# Tuning a nanobody against holo-[acyl-carrier-protein] synthase

The target is bacterial holo-[acyl-carrier-protein] synthase: MITGSGIDIVEIKRLQQAIERWGDAFLKKVFTDKELAYSQGKRYPLQHLAARFAAKEAVFKAFGTNPKLNFKDIEISNDSYGRPYCSIKENMSPILLSMSHSHEYAVASAIIQEKKR

The starting nanobody, numbered sequentially rather than by an antibody scheme: QVQLVESGGGVVQPGRSLRLSCAASGFTISGYSVGWYRQAPGKQRELVASINNILLQTNYADSVKGRFTISRDNSKNTMYLQMNSLKPEDTAVYYCATTGNWKLREGDVDHWGQGTQVTVSS

Structure prediction before any mutation:
Amino acid sequence: MITGSGIDIVEIKRLQQAIERWGDAFLKKVFTDKELAYSQGKRYPLQHLAARFAAKEAVFKAFGTNPKLNFKDIEISNDSYGRPYCSIKENMSPILLSMSHSHEYAVASAIIQEKKR
Amino acid sequence: QVQLVESGGGVVQPGRSLRLSCAASGFTISGYSVGWYRQAPGKQRELVASINNILLQTNYADSVKGRFTISRDNSKNTMYLQMNSLKPEDTAVYYCATTGNWKLREGDVDHWGQGTQVTVSS
């Protein structure tokens, strides 16, 4: 049973502008160390960070009103097959995540499922 | 052991070119902001060129724009400074530097090279 869904699109240039304006303070407030390390190893680090930012936004939207979550509480990781997944402390609902990016945009979708017994 | 080792310095005539290399050992530069500083006698050390972490933007001091090009080869764990159309005022000790921060700033440098002398004179 699907209990929530969210989608978000991020203009990569706006993320670039935020980094230029606020630097490491912004990066460390929004992204976990694991997310930063993963993206820094890629050919296009900003695109990967934009995808993670879009994923965090999509998850926020999927939960709907008033989650007690900060961006850093939603950690986007990759499994052993390279598939993205979302980790949130003490969340027991399964979250299905998909994301993609181009040179200009990143997009993500999140589907929250009812916890099964 | 963590180390940055510069090479390629020397004495050249005005208008000539030099290519500086900086090889890293004990860590990988692909996750770092990288750059070159120089210090002329009696002057403060200044940033010459850099490549930002994450955004991968290059930055140059106004005095070297159009003449110098910073680059790096992550497979060789090495950064470079191509110096064209050299002038006597480019005479300095050149240092490579790295930081884990998104932007290279002298107070935040994690690793310094030992320096290599570049002398431009007729």

All structures and outcomes here are computed predictions, not measurements.

## The CDR loops and the target's helices

The first variant, with Gly100Arg and Asn101Gly in CDR3, is set against the starting design, and its predicted binding is superior. The start cannot be placed reliably on the target, whereas now Arg100 grazes target Gln40 and Gly101 grazes target Asp24. Such faint contacts do not explain the gain, and neither substitution can be credited alone. This variant becomes the template, the design on which further substitutions are made until a better one replaces it.

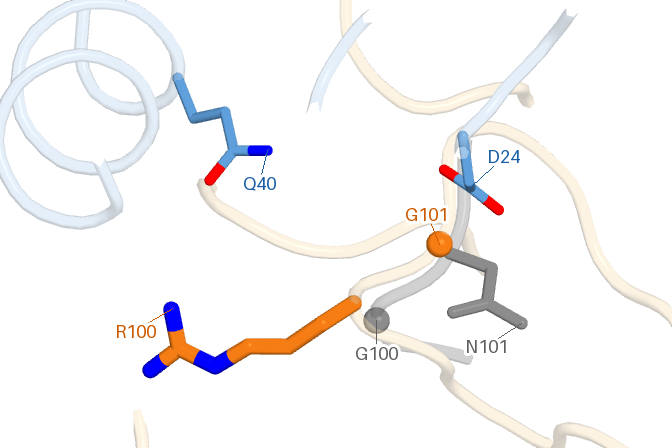
Gly100Arg and Asn101Gly, with old side chains in gray, new ones in orange, and target Asp24 and Gln40 in blue. In every panel, a dashed line is a polar contact in that particular model; the description keeps to bonds found in a majority of the models.

If Asn52Asp in CDR2 and Trp102Leu in CDR3 were made, binding would probably be severely compromised. Asn52 has no stable target contact, but Trp102 lies against target Ile19, Glu20, Gly23 and Asp24, with a backbone hydrogen bond to Asp24. The variant has no dependable pose, perhaps from losing the broad ring, though the new charge may also matter.

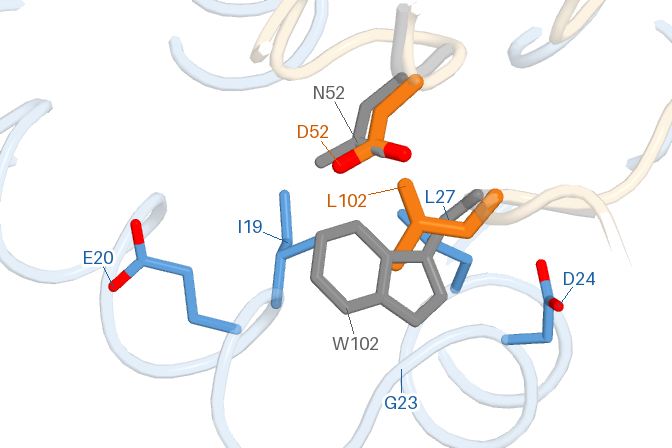
Trp102Leu and Asn52Asp, with target Ile19, Glu20, Gly23, Asp24 and Leu27.

When Arg100Lys and Trp102Ile are introduced into the template, predicted binding declines. The variant cannot be placed with confidence. Lysine keeps the charge at a position that only brushes target Gln40, so replacing the well-packed tryptophan seems the likelier cause.

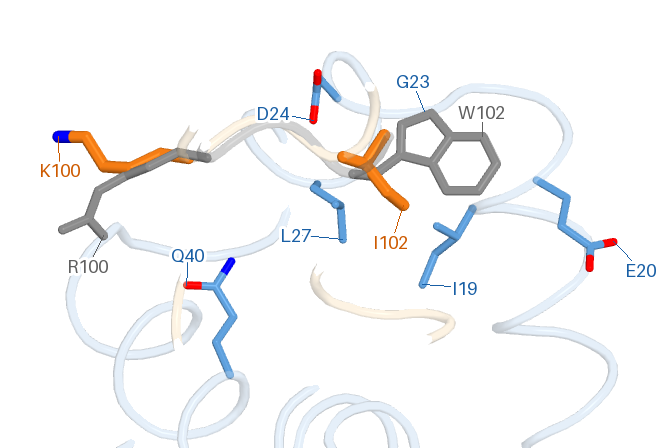
Trp102Ile and Arg100Lys, with target residues including Ile19, Asp24 and Gln40.

Assessed with Gly31Ile in CDR1, the modelled binder underperforms the template. Glycine only skims target Gln40, while isoleucine packs against it. Added contact need not help: a hydrophobic group may be a poor partner for this polar side chain.

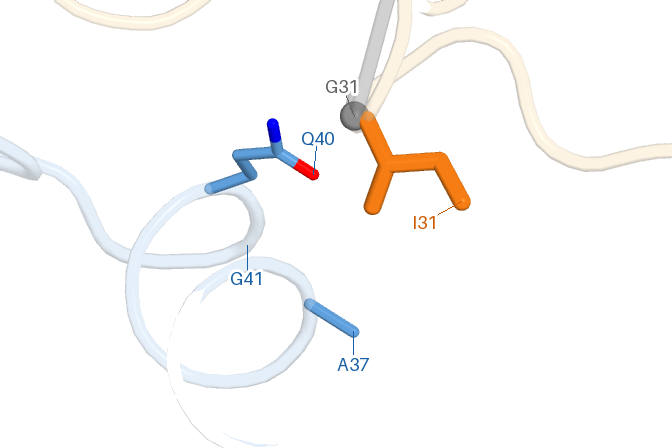
Gly31Ile, with target Ala37, Gln40 and Gly41.

Following Gly101Asn and Trp102Thr, the complex shows improved predicted binding. The restored Asn101 rests against target Asp24, which glycine hardly reached, and hydrogen-bonds to target Lys28. Thr102 gives up target Ile19 and Glu20 but reaches Leu27, keeping the contacts with Gly23 and Asp24, including the backbone bond.

Elsewhere, backbone hydrogen bonds now link binder Arg100 to target Gln40 and binder Lys103 to target Asp24, while binder Ile54 shifts from target Leu27 to Gln40. The richer polar network plausibly outweighs the lost ring. Both substitutions pass into the template.

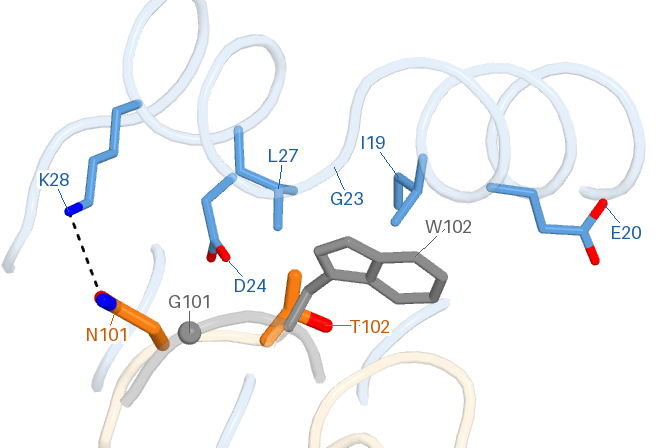
Trp102Thr and Gly101Asn, with target residues including Gly23, Asp24, Leu27 and Lys28.

## CDR2 between target Glu20 and Gln40

Set against the template, the Asn53Phe variant is far inferior in predicted binding. Asn53 sits against target Gln40, and with phenylalanine no reliable pose emerges. A large nonpolar ring may not fit where a small amide meets a polar neighbour.

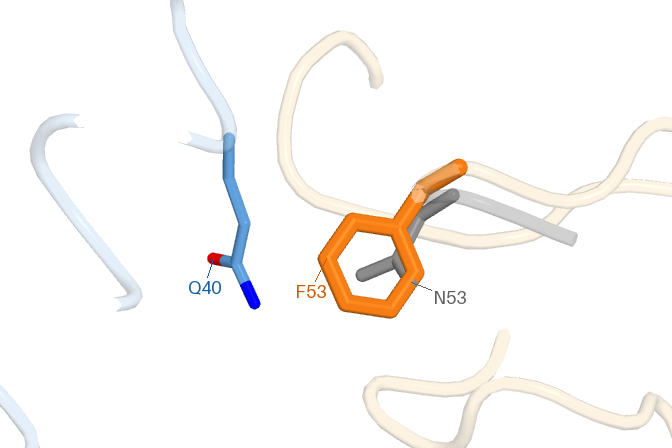
Asn53Phe, with target Gln40.

Making Leu55Met and Gln57Tyr would probably weaken binding greatly. In the template, Leu55 nestles among target Gln16, Ile19, Glu20 and Leu46, and Gln57 hydrogen-bonds to target Glu20. The variant finds no convincing placement. Flexible methionine may fit less well than branched leucine, or tyrosine may disrupt the hydrogen bond.

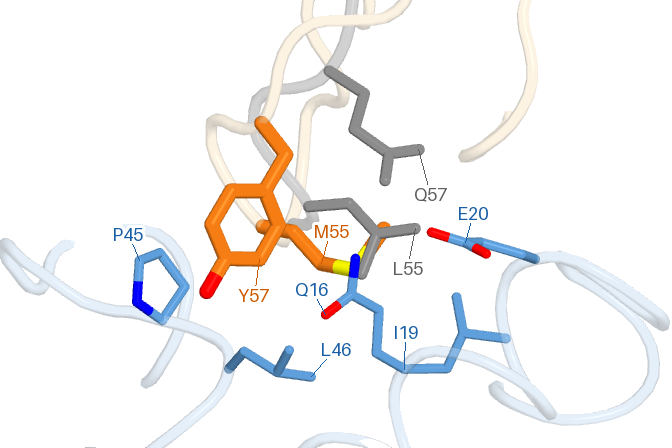
Leu55Met and Gln57Tyr, with target Gln16, Ile19, Glu20, Pro45 and Leu46.

## Around target Asp24 and Lys28

When Asn101Tyr enters the template, computed binding declines. Tyrosine lies against target Asp24 and Lys28 but lacks asparagine's hydrogen bond to Lys28. This single substitution suggests that a well-placed polar group is worth more here than bulk.

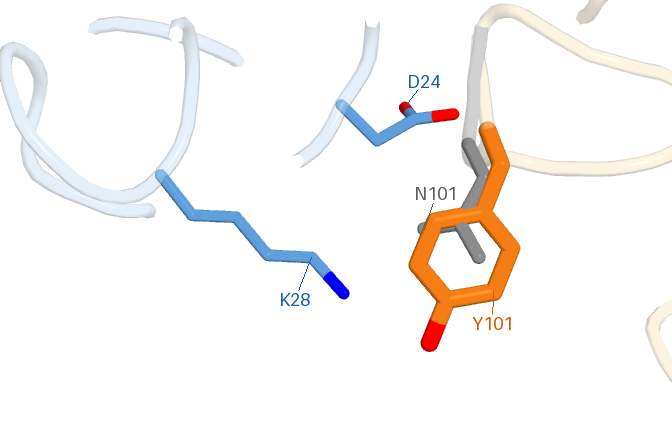
Asn101Tyr, with target Asp24 and Lys28.

Assessed with Gln57Lys and Asn101Arg, the binder is predicted to underperform the template. Lys57 turns the hydrogen bond with target Glu20 into a salt bridge. Arg101 stays against target Asp24 but loses the bond to Lys28, and binder Lys103 loses its backbone bond to Asp24. These losses seem to outweigh whatever the salt bridge offers.

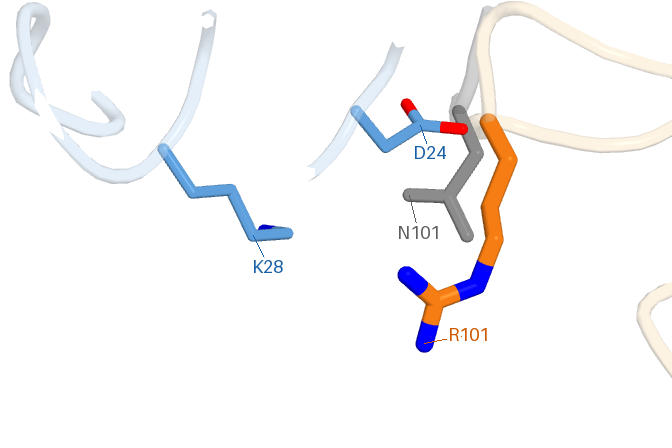
Asn101Arg, with target Asp24 and Lys28.

Following Lys103Ile in CDR3, the modelled complex shows greatly impaired binding. Lys103 has a backbone hydrogen bond to target Asp24, and the variant has no trustworthy pose. A backbone contact does not explain such dependence on the side chain, though a change in loop shape or charge might.

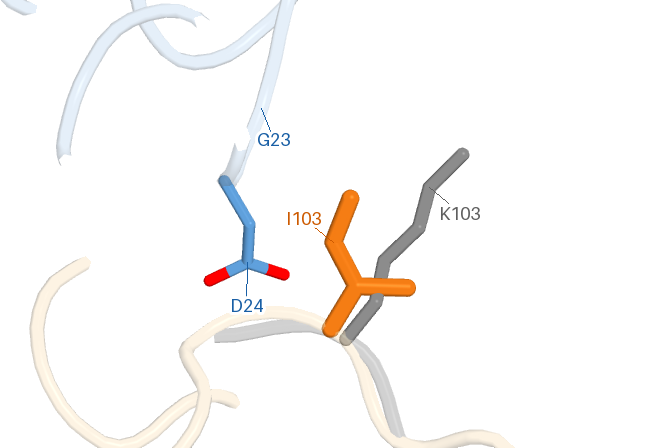
Lys103Ile laid onto the template's pose, with target Gly23 and Asp24.

The Lys103Asp variant is compared with the template, and its predicted binding is far inferior. Again the pose, and with it the backbone bond, becomes uncertain. Aspartate could repel target Asp24, but since neutral isoleucine also fares badly, the shared loss of lysine's positive charge is a simpler inference.

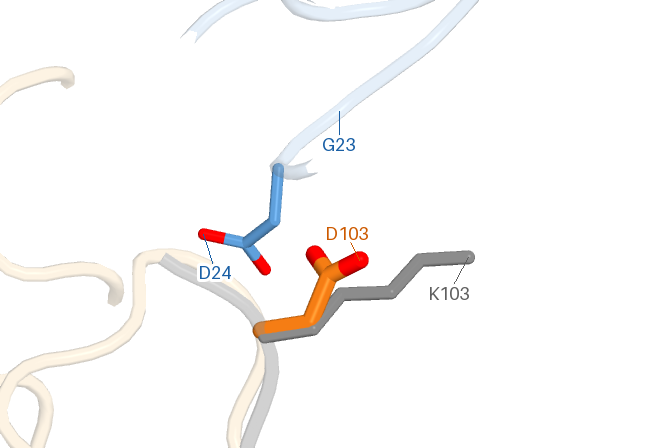
Lys103Asp laid onto the template's pose, with target Gly23 and Asp24.

If Thr102Phe were made, binding would probably be improved. Phenylalanine keeps the contacts with target Gly23 and Leu27 and the backbone bond to Asp24, while trading packing against Asp24 for Ile19. Binder Ile54 also returns from target Gln40 to Leu27. The ring appears to suit the hydrophobic helical surface formed by target Ile19 and Leu27, and Phe102 joins the template.

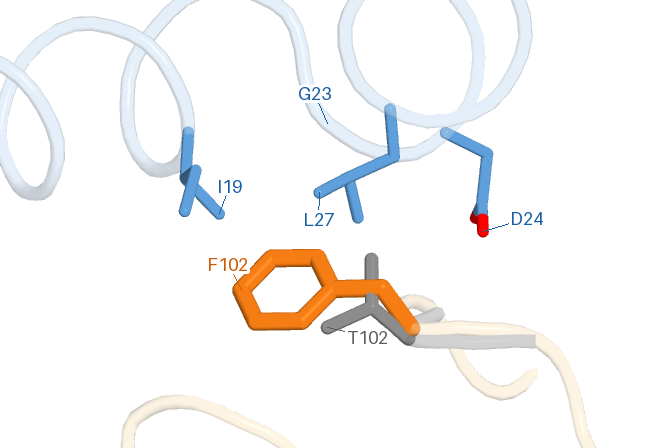
Thr102Phe, with target Ile19, Gly23, Asp24 and Leu27.

## Polar contacts across the loops

When Asn53Asp and Asn101Ser are introduced, predicted binding declines steeply. No reliable pose remains. Aspartate brings a charge to the position beside target Gln40, and serine may be too short to keep asparagine's bond to target Lys28. Either could be responsible.

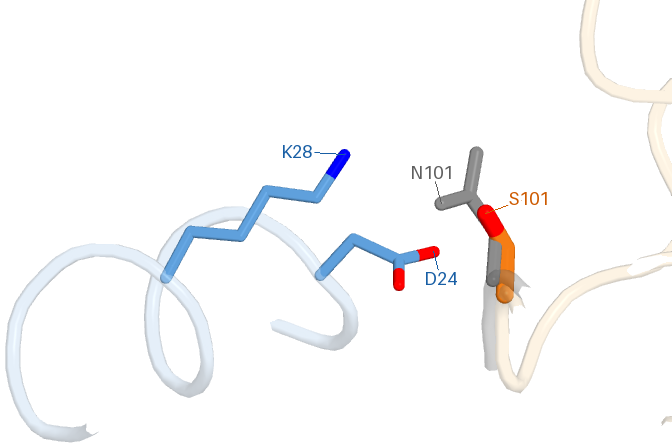
Asn101Ser laid onto the template's pose, with target Asp24 and Lys28.

Assessed with Gly31Phe and Asn101Lys, the modelled binder falls short of the template. Phe31 covers target Gln40 and Gly41, where glycine made little contact, but binder Asn53 loses its hold on Gln40. Lys101 still meets target Asp24, without the hydrogen bond to Lys28. The new packing apparently fails to repay these losses.

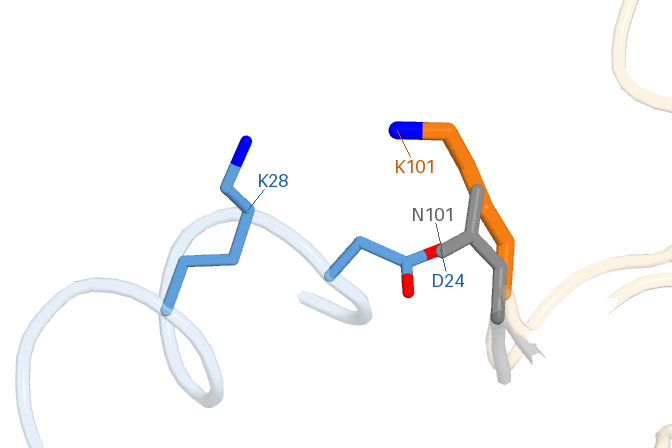
Asn101Lys, with target Asp24 and Lys28.

Following Gly31Arg and Lys103Gly, the complex shows severely impaired predicted binding. The variant has no dependable placement. Arginine may crowd target Gln40, while glycine removes a positive charge and may loosen the backbone that bonds to target Asp24.

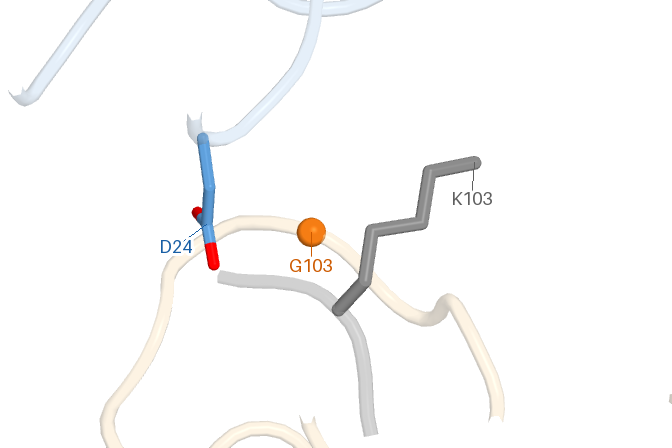
Lys103Gly, with target Asp24.

## The surface around target Ile19 and Leu27

Set against the template, the variant with Ile54Tyr and Gln57Lys is far inferior in computed binding. Tyr54 keeps isoleucine's contacts with target Leu27 and Leu49, adds Pro45 and Gln40, and hydrogen-bonds to Gln40. Lys57 forms a salt bridge with target Glu20 in place of a hydrogen bond. Binder Asn53 loses its contact with Gln40, which may signal crowding, but the contacts do not explain so large a drop.

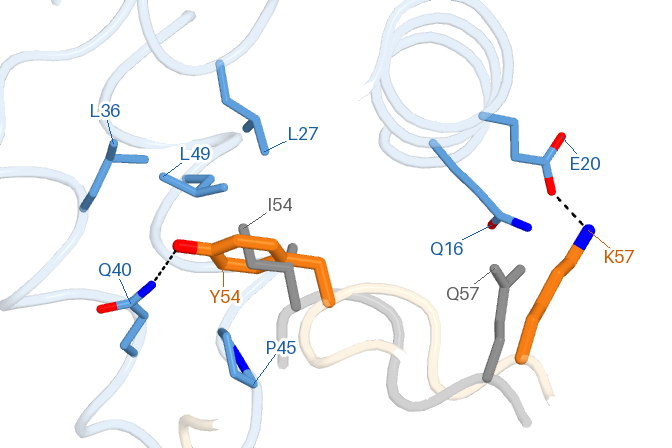
Ile54Tyr and Gln57Lys, with target residues including Glu20, Leu27, Gln40, Pro45 and Leu49.

With Asn101Lys and Phe102Asp, binding would probably be badly compromised. Lys101 stays against target Asp24 but now puts a positive charge near Lys28, where asparagine made a hydrogen bond. Asp102 retains the backbone bond to target Asp24 and none of the ring's packing. Binder Leu55 also loses target Leu46, while binder Ile54 and Leu56 gain target Gln40 and Pro45, respectively. Repulsion and lost hydrophobic contact likely both contribute.

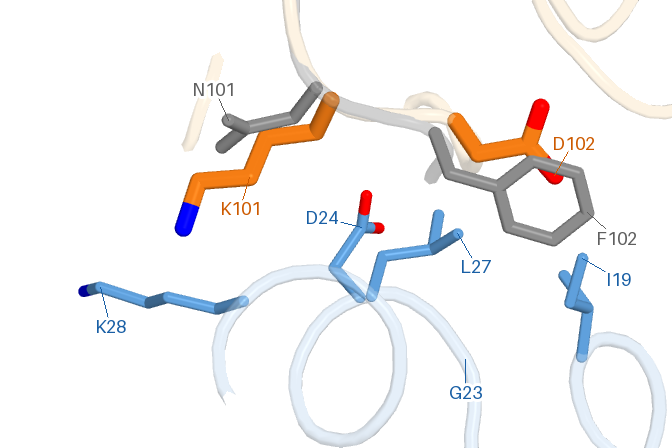
Phe102Asp and Asn101Lys, with target Ile19, Gly23, Asp24, Leu27 and Lys28.

When Gly31Pro and Leu55Gln are introduced, predicted binding falls sharply. The variant cannot be positioned reliably. Glutamine puts a polar amide where leucine meets hydrophobic target Ile19 and Leu46, and proline may distort CDR1 near target Gln40.

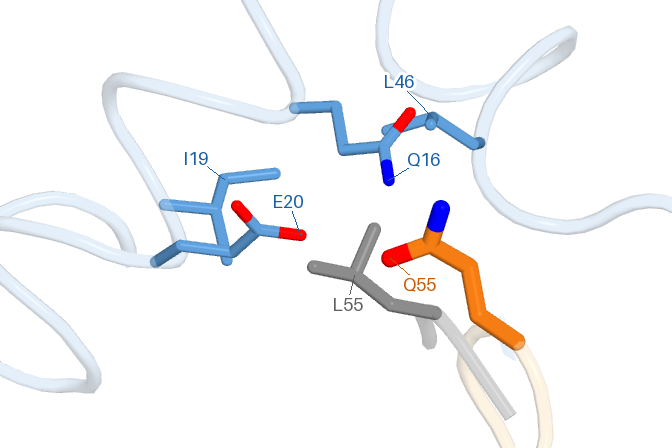
Leu55Gln, with target Gln16, Ile19, Glu20 and Leu46.

## The whole interface

The best design in the series is the template carrying Phe102: QVQLVESGGGVVQPGRSLRLSCAASGFTISGYSVGWYRQAPGKQRELVASINNILLQTNYADSVKGRFTISRDNSKNTMYLQMNSLKPEDTAVYYCATTRNFKLREGDVDHWGQGTQVTVSS

It differs from the start by Gly100Arg and Trp102Phe, since position 101 has returned to asparagine. Its predicted binding is far better than the start's, and its interface is modelled with confidence.

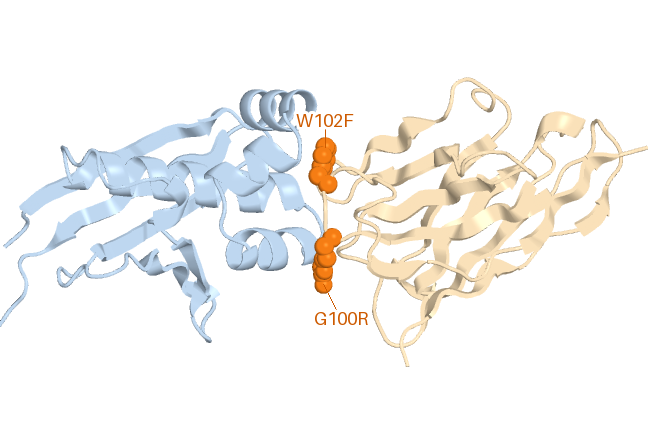
The final complex, with the target in pale blue, the binder in pale orange, and the changed side chains, Arg100 and Phe102, as orange spheres.

The predictions favor hydrophobic side chains on the target's nonpolar helical surface: binder Phe102 against Ile19 and Leu27, binder Ile54 against Leu27 and Leu49, and binder Leu55 against Ile19 and Leu46. Only phenylalanine's advantage over threonine is isolated by a single substitution.

Around this core they favor neutral amides: Asn53 beside target Gln40, Gln57 bonded to target Glu20, and Asn101 bonded to target Lys28. Arg100 and Lys103 add backbone bonds to target Gln40 and Asp24, respectively, and lysine is preferred at 103 over the alternatives tried.

They argue against a bulky ring at binder position 53 or 101. On the weaker evidence of paired substitutions, they also discourage positive charge at 57 or 101, an acid at 102, and polar groups at 54 or 55. Binder Gly31 appears best left small, since every variant that enlarges it ranks lower, even when it adds contacts.